Student: Here is the target, a Maf-like protein from a marine metagenome: MGKPEDKAMAQNMLKTLSGKTHHVYTGVCLKWADKNIHHLFAEITMVTFRELSEADINHYIESCPPYDKAGSYGIQDWSAVFVKEIKGCYDNVVGFPISRFYEELKKLGINLLDSLSESS

And here is the starting design, a 94-residue minibinder: LKKKKKRKYRELEPFPLKFPELGIEVMVPEFVVSEEDLTEEEIEEILKDAIEYAENPEIEFESEDIPFPSGLSYEERREIARRALEELFKLIFN

Computed backbone of the complex, before any changes:
Amino acid sequence: MGKPEDKAMAQNMLKTLSGKTHHVYTGVCLKWADKNIHHLFAEITMVTFRELSEADINHYIESCPPYDKAGSYGIQDWSAVFVKEIKGCYDNVVGFPISRFYEELKKLGINLLDSLSESS
Amino acid sequence: LKKKKKRKYRELEPFPLKFPELGIEVMVPEFVVSEEDLTEEEIEEILKDAIEYAENPEIEFESEDIPFPSGLSYEERREIARRALEELFKLIFN
């Protein structure tokens, strides 16, 4: 993302999210052939951004480019600075709603701890 | 396949995460919607769309260019999801 179009895209995205709350939805389809399970659900998390000035946005883009250079860690840095509040499953925002996924497994009778202390 | 709805952000292609030794496949799409004043009915409709897309990844949605807060690449997000599921399944199945 060192191209001008990538920088402009990042600027527009941050301007759009500035001072607003948006929702992250993740749908999940679990297929488990051995147990004949076909299970569906979706998770929602609300993310609120801080009010950001154009100068703030430009400073972050210049100082910590939002493109992936070997791991995208600069992108996570900017999201940590800009996020005011998260309501719901944090891991849903990061990439996968693992805690909700486990709750759904429990509904299916699949428990994390089948009473064996040596499990793990 | 028909387009079903507008205003849905589809940042990434749905990705299957396969765990062949367990006979498990998890399909994961992701939606990001930037609407602060959604009604409960609108939220439920988006949840249904997310579910439908997870089940039928060939469905096409019209998407808005709404940035995802984490900013991670498609591959990074896929790897995070895979590792989280791997660790959970290790705890369940040893």
């Amino acid at each position: 993302m060192g191209k001008p179009e990538d920088k402009a895209m990042a600027q527009n995205m941050l301007k759009t999210l500035s001072g607003k709350t948006h929702h992250v939805y993740t749908g999940v389809c679990l297929k488990w052939a051995d147990k004949n399970i076909h299970h569906l659900f979706a998770e929602i998390t609300m993310v609120t951004f801080r009010e950001l000035s154009e100068a703030d946005i430009n400073h972050y883009i210049e100082s910590c480019p939002p493109y992936d250079k070997a791991g995208s860690y600069g992108i996570q840095d900017w999201s940590a600075v800009f996020v005011k509040e998260i309501k719901g499953c944090y891991d849903n925002v990061v990439g996968f709603p693992i805690s909700r996924f486990y709750e759904e497994l429990k509904k299916l009778g699949i428990n994390l701890l089948d009473s064996l202390s040596e499990s793990s | 396949l028909k387009k079903k709805k507008k205003r849905k952000y589809r940042e990434l292609e749905p990705f299957p995460l396969k765990f062949p030794e367990l006979g498990i496949e998890v399909m994961v799409p992701e939606f990001v919607v930037s609407e602060e004043d959604l009604t409960e009915e609108e939220i439920e409709e988006i949840l249904k769309d997310a579910i439908e897309y997870a089940e039928n990844p060939e469905i096409e949605f019209e998407s808005e260019d709404i940035p995802f807060p984490s900013g991670l690449s498609y591959e990074e997000r896929r790897e995070i999801a895979r590792r989280a599921l791997e660790e959970l399944f290790k705890l369940i199945f040893n």

How does it sit?

Tutor: Every structure and outcome here is a model's prediction, not a measurement. Binder residues 23 to 33 pair backbone to backbone with the target's strand from H23 to A33. The binder's first helix lies across target Y25, L40, A42 and I44, and its second covers target F96, I98 and F101. Each trial edits the best design so far, the template.

Student: Trial 1 is E35T/I43V/L47D. Binder E35 grazes target T21 and H23, I43 rests on target H23, and L47 on target Y25, A42 and I44. What happens?

Tutor: It is predicted to bind more weakly. T35, V43 and D47 make only glancing contacts, and a backbone hydrogen bond to target H23 disappears. A short, charged aspartate probably covers that nonpolar patch poorly, though the edits aren't separated.

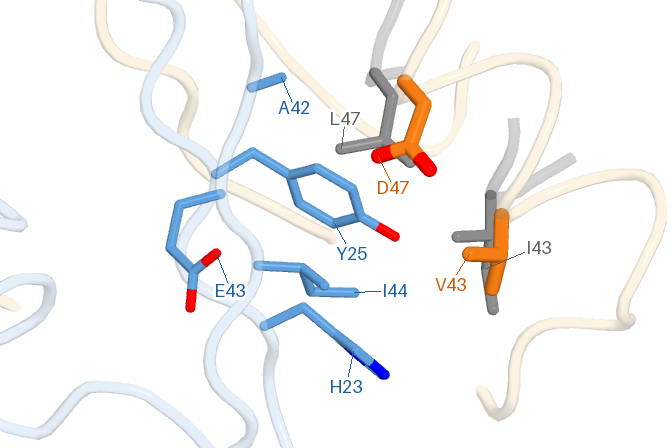
L47D and I43V near target H23, Y25, A42 and I44, with old side chains gray, new ones orange and target residues blue. Here and below, any dashes link polar atoms that lie close in one sampled model; the text follows the consensus of the predictions, so the two can differ.

Student: Trial 2 is I51S/L88A. In the helices, I51 lies against target L40, F41 and A42, and L88 against target I98, F101 and Y102.

Tutor: This underperforms badly in silico. S51 only brushes target L40, and A88 keeps just Y102. Shrinking both side chains likely leaves hydrophobic surface uncovered under both helices.

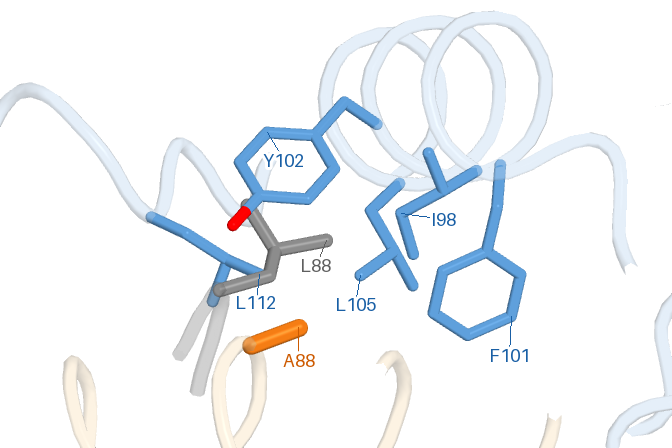
L88A with target I98, F101 and Y102.

Student: What about V26K/L72E in trial 3? Strand residue V26 sits on target F96 and F101, while loop residue L72 skims target V94.

Tutor: The pair is expected to hurt greatly. No reliable pose emerges, so there are no new contacts to read. Putting charges beside nonpolar groups is a plausible cause.

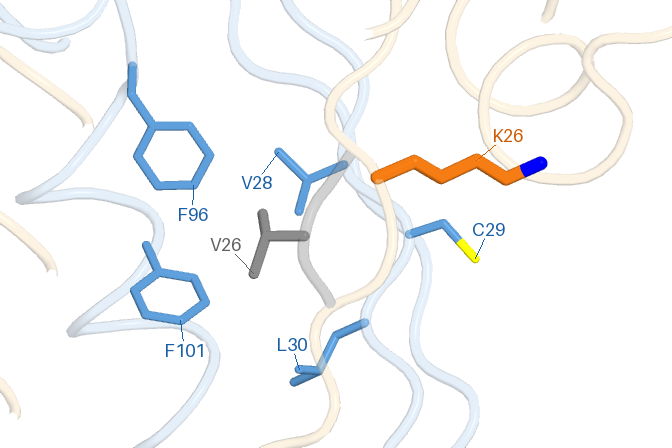
V26K with target F96 and F101.

Student: Trial 4 is E55I/P67M/E76S. E55 lies on target H38 and L40, P67 has no steady partner, and E76 grazes target G71.

Tutor: The prediction is much weaker binding. I55 keeps target L40 but loses H38, while M67 and S76 hold nothing steadily. Histidine may prefer a polar neighbor, but these small changes don't explain so large a drop.

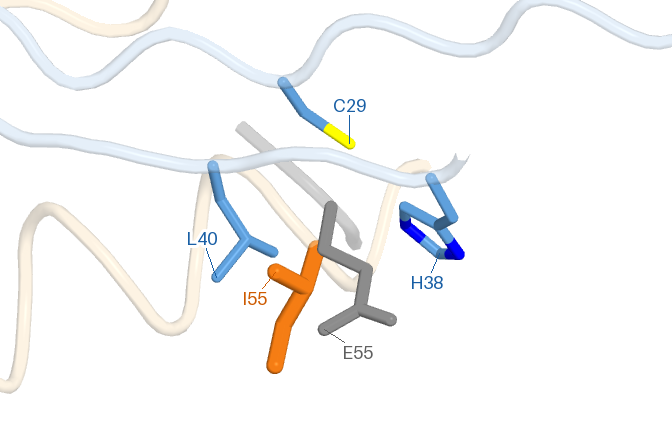
E55I with target H38 and L40.

Student: Trial 5 is E35K/A84K. E35 is the loop residue near target T21 and H23, and A84, in the second helix, touches target I98.

Tutor: It is predicted to bind more tightly and becomes the template. K84 still meets target I98 and adds a salt bridge to target D91, whereas K35 remains peripheral. Lysine's long nonpolar stem and charged tip seem to suit position 84, though neither edit is tried alone.

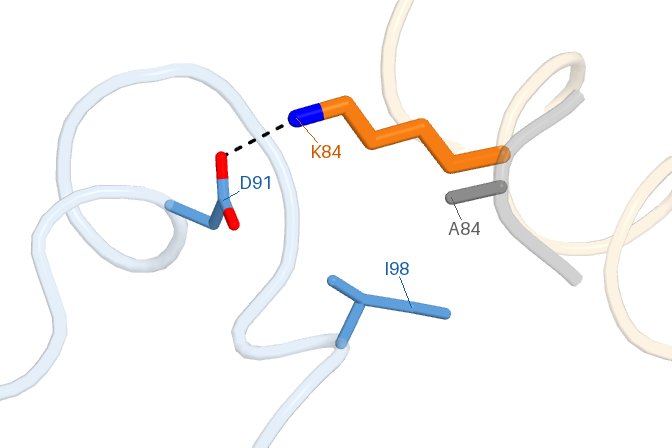
A84K with target D91 and I98.

Student: Trial 6 is P67T/S70K/L85Y. In this template, P67 nestles against target M13, T16 and L17, S70 skims target D77, S79 and V93, and L85 covers target F96 and F101.

Tutor: These are predicted to be very harmful, and the pose shifts. T67 only brushes target M13 and K70 finds no steady partner, while Y85 keeps both phenylalanines. That suggests the trouble is in the loop.

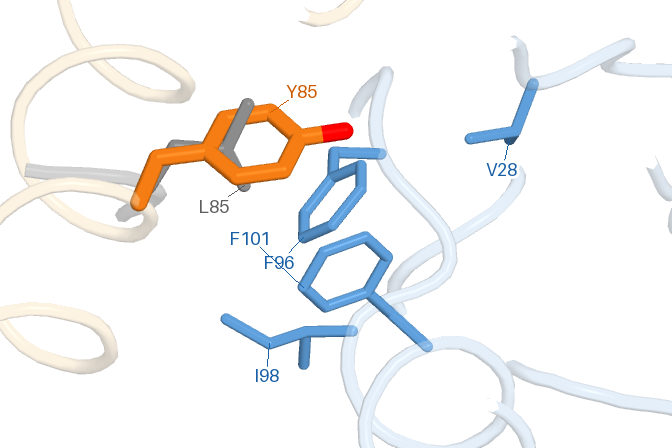
L85Y with target F96, I98 and F101.

Student: Trial 7 is K35S/L47K. K35 lightly touches target T21 and H23, and L47 lies on target Y25 and A42.

Tutor: The pair is predicted to be harmless, with no gain, so the template stays. S35 is just as peripheral, and K47 reaches target Y25, A42 and I44. Lysine's stem can probably stand in for leucine where aspartate is too short. Position 35 also appears not to need lysine.

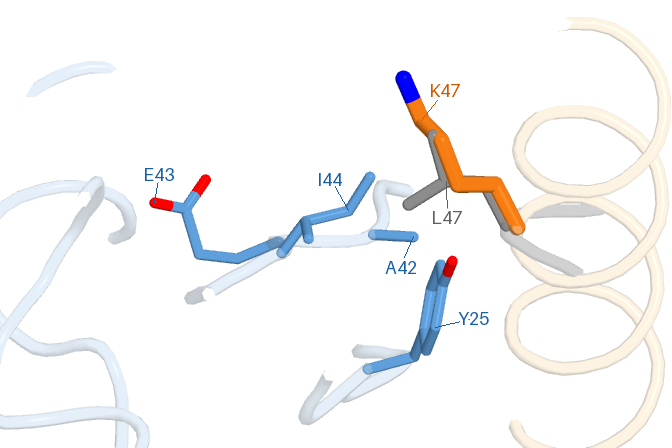
L47K with target Y25, A42 and I44.

Student: And A54L/E55A/P69E, trial 8? A54 fits against target G27, V28 and C29, E55 hydrogen-bonds to target H38 and touches L40, and P69 rests on target H22, V24 and V47.

Tutor: Binding is predicted to be far weaker, with no dependable pose. Leucine may crowd the alanine's snug site, alanine cannot make glutamate's hydrogen bond, and E69 brings charge to two valines. Any of these could matter.

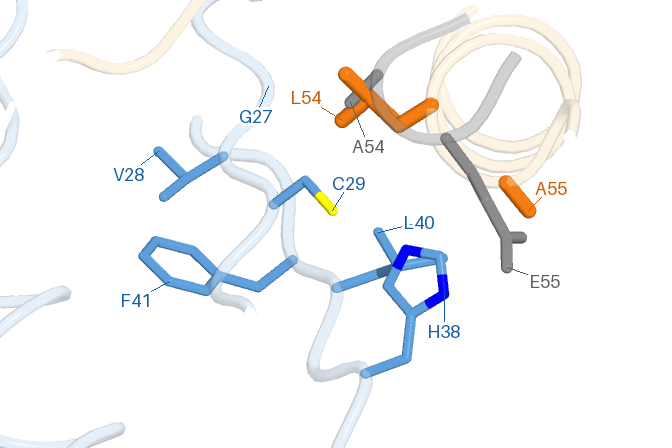
A54L and E55A with target G27, V28, C29, H38 and L40.

Student: Trial 9 is E25L/L47F. E25 pairs through its backbone with target K31, and L47 again lies on target Y25 and A42.

Tutor: This one underperforms in silico. L25 keeps the pairing and leans on target K31, while F47 keeps A42 but loses Y25. A rigid ring may fit worse than a flexible chain, or removing a negative charge near the target's lysine may cost something.

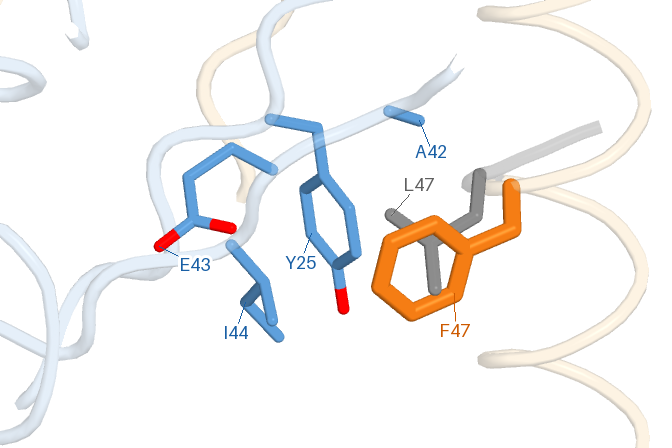
L47F with target Y25, A42 and I44.

Student: Trial 10 is P29V/E36P/L85F. P29 touches target G27 and bonds to its backbone, E36 contacts target K20 and hydrogen-bonds to T21, and L85 covers target F96 and F101.

Tutor: Predicted binding is about unchanged, and nothing is kept. V29 and F85 preserve the old contacts, while P36 lets go of the target. The contacts at 36 therefore look dispensable.

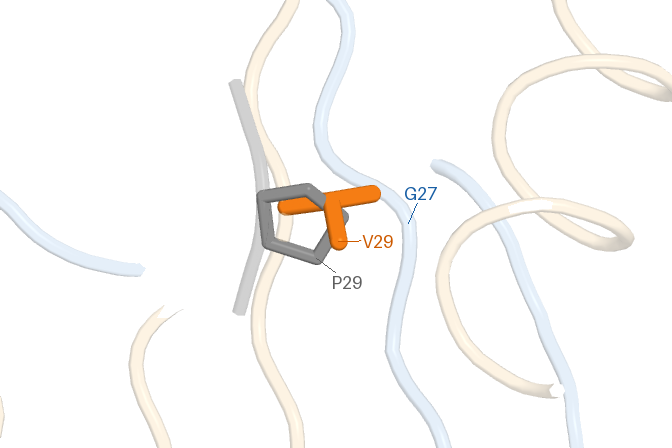
P29V with target G27.

Student: Trial 11 is F15W/L72Y. Strand residue F15 grazes target G95, and L72 sits on target I75 and V94.

Tutor: They are expected neither to help nor to hurt, so the template stands. W15 has no steady contact, and Y72 keeps target V94 while trading I75 for Y73. The loop seems to have room for a ring here.

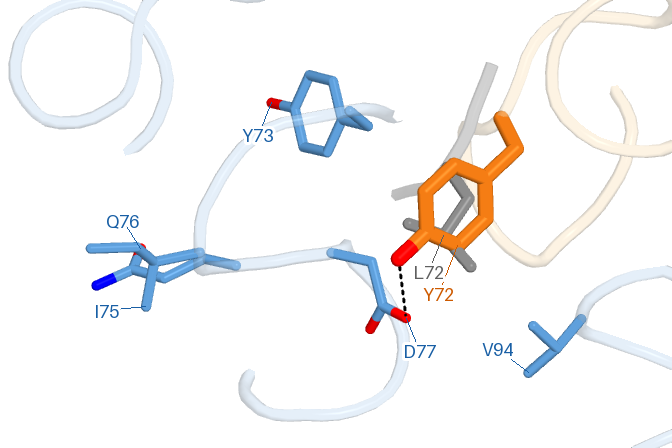
L72Y with target Y73, I75 and V94.

Student: Trial 12 is E11V/A50V/L85Y. E11 has no steady target contact, A50 in the first helix only brushes target Y25, T26, G27 and A42, and L85 covers target F96 and F101.

Tutor: It outperforms the template in silico and replaces it. V50 settles against target Y25, T26 and G27, probably filling space that alanine leaves. Y85 keeps both phenylalanines and hydrogen-bonds to the backbone of target G95, as binder E30 now does too. V11 stays unengaged. L85Y also appears in trial 6, so its company evidently matters.

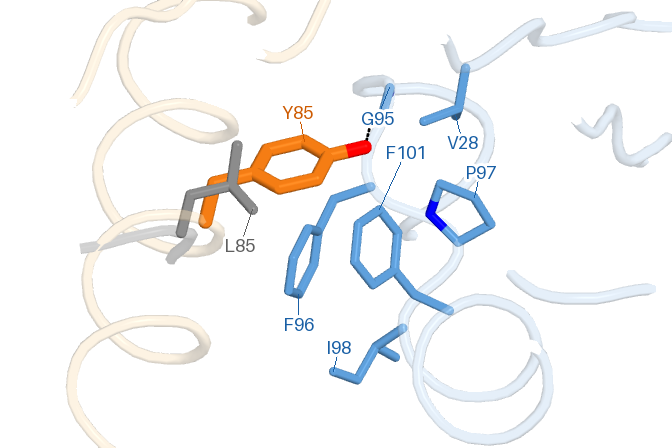
L85Y with target G95, F96 and F101.

Student: Trial 13 is P29V/E30T/Y85L. P29 pairs with target G27, E30 hydrogen-bonds to target T26 and G95, and Y85 bonds to that glycine while covering F96 and F101.

Tutor: The set is predicted to be harmless but no better, and isn't kept. V29 holds the pairing, T30 loses its hydrogen bonds, and L85 lies on target F96, I98 and F101. Binder V26 and V28 regain target F96, perhaps compensating. The bonds to G95 look optional.

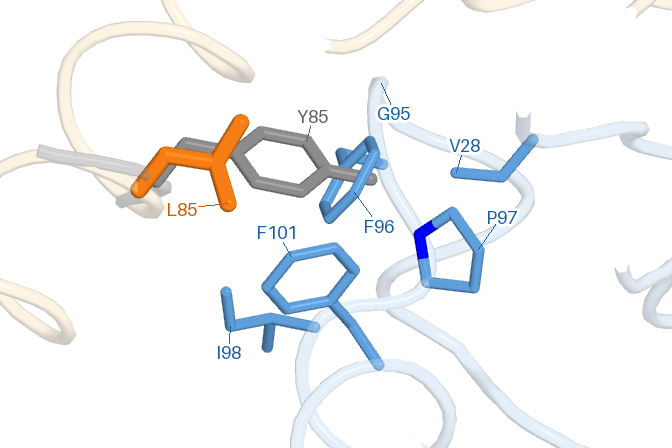
Y85L with target G95, F96, I98 and F101.

Student: Trial 14 is E25A/P69S. E25 pairs with target K31, and P69 rests on target H22, V24 and V47.

Tutor: This is expected to hurt. A25 keeps the backbone pairing. S69 hydrogen-bonds to target H22 and touches F49, but leaves both valines. Polar bonds may not replace proline's nonpolar fit, although E25 is also removed here, as in trial 9.

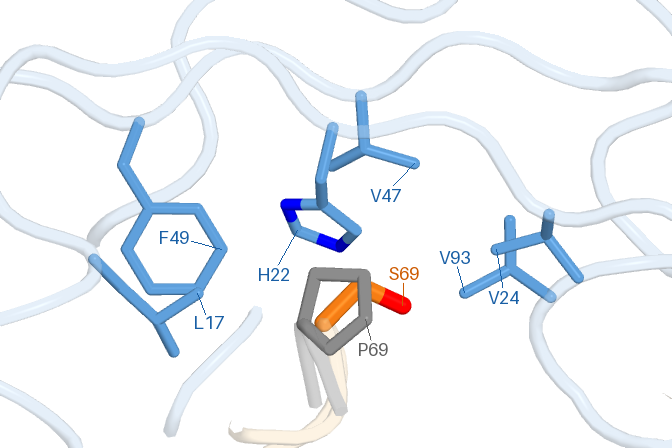
P69S with target H22, V24, V47 and F49.

Student: Trial 15 is F31L/L47K/Y85L. F31 pairs with target Y25, L47 lies on target Y25, A42 and I44, and Y85 contacts target G95, F96 and F101.

Tutor: It performs on a par with the template in silico, so the template remains. L31 and K47 preserve their positions' contacts, and L85 trades target G95 for I98. With leucine again adequate at 85, A50V looks the likelier source of trial 12's gain, though it is never isolated.

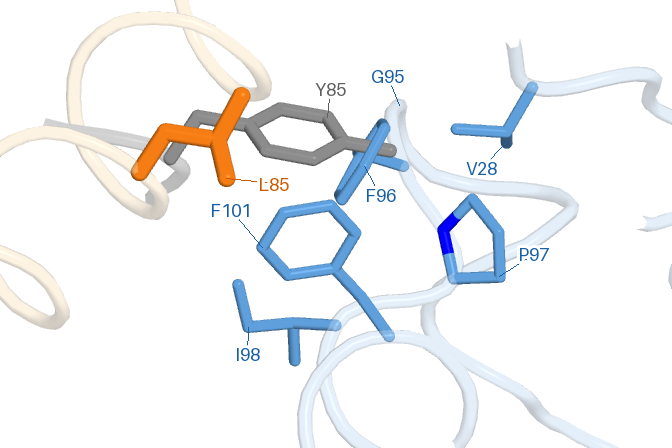
Y85L beside target G95, F96, I98 and F101.

Student: Trial 16 is V26A/V28P/K35L. Binder V26 now skims target V28, C29 and L30, binder V28 touches target G95, and K35 grazes target H23.

Tutor: It is predicted to bind far more weakly, in a shifted pose. A26 makes only light contacts, P28 meets target F96, and L35 lies against target T16, L17, K20 and H22. Proline lacks a backbone NH and may distort the pairing strand, which leucine's new contacts apparently cannot offset.

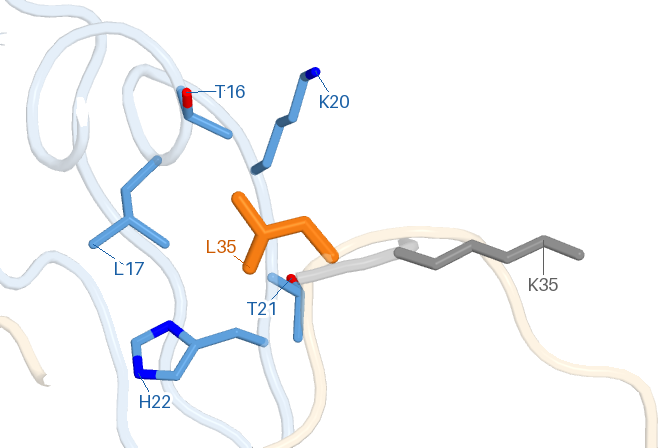
K35L with target T16, L17, K20 and H22, the old binder laid onto the new pose.

Student: Which design is best overall?

Tutor: The template from trial 12, carrying E11V/E35K/A50V/A84K/L85Y. It has a confidently modelled interface and is predicted to bind more tightly than the start.

Its sequence is: LKKKKKRKYRVLEPFPLKFPELGIEVMVPEFVVSKEDLTEEEIEEILKDVIEYAENPEIEFESEDIPFPSGLSYEERREIARRKYEELFKLIFN

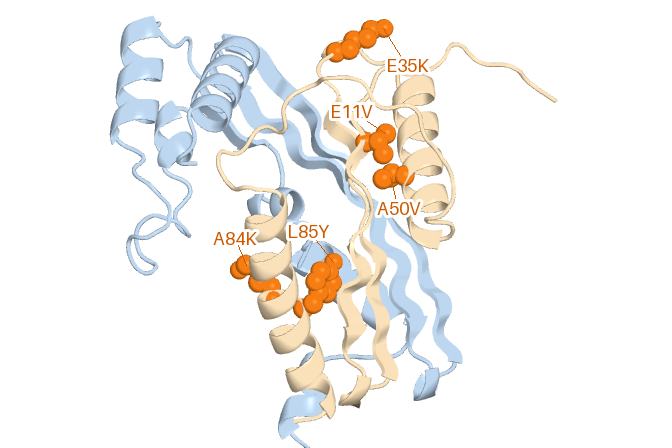
The whole final complex, with the target pale blue, the binder pale orange and side chains that differ from the start as orange spheres.

Student: So what does this target want from a binder?

Tutor: The predictions favor intact backbone pairing along target H23 to A33, with nonpolar packing on either side. In the binder's first helix, that means leucine or lysine at 47, valine at 50, isoleucine at 51, alanine at 54 and glutamate at 55, beside target H38. In the second, it means lysine at 84 for target D91, leucine or an aromatic at 85, and leucine at 88 over the target's F101 patch. They also favor keeping the binder's E25, V26, V28, P67 and P69, while positions 29, 31 and 36 look tolerant.

Since the edits come in groups, the cautions are inferences: avoid shrinking the hydrophobic anchors, crowding 54, putting proline at 28, or placing charge at 26 or a short acid at 47.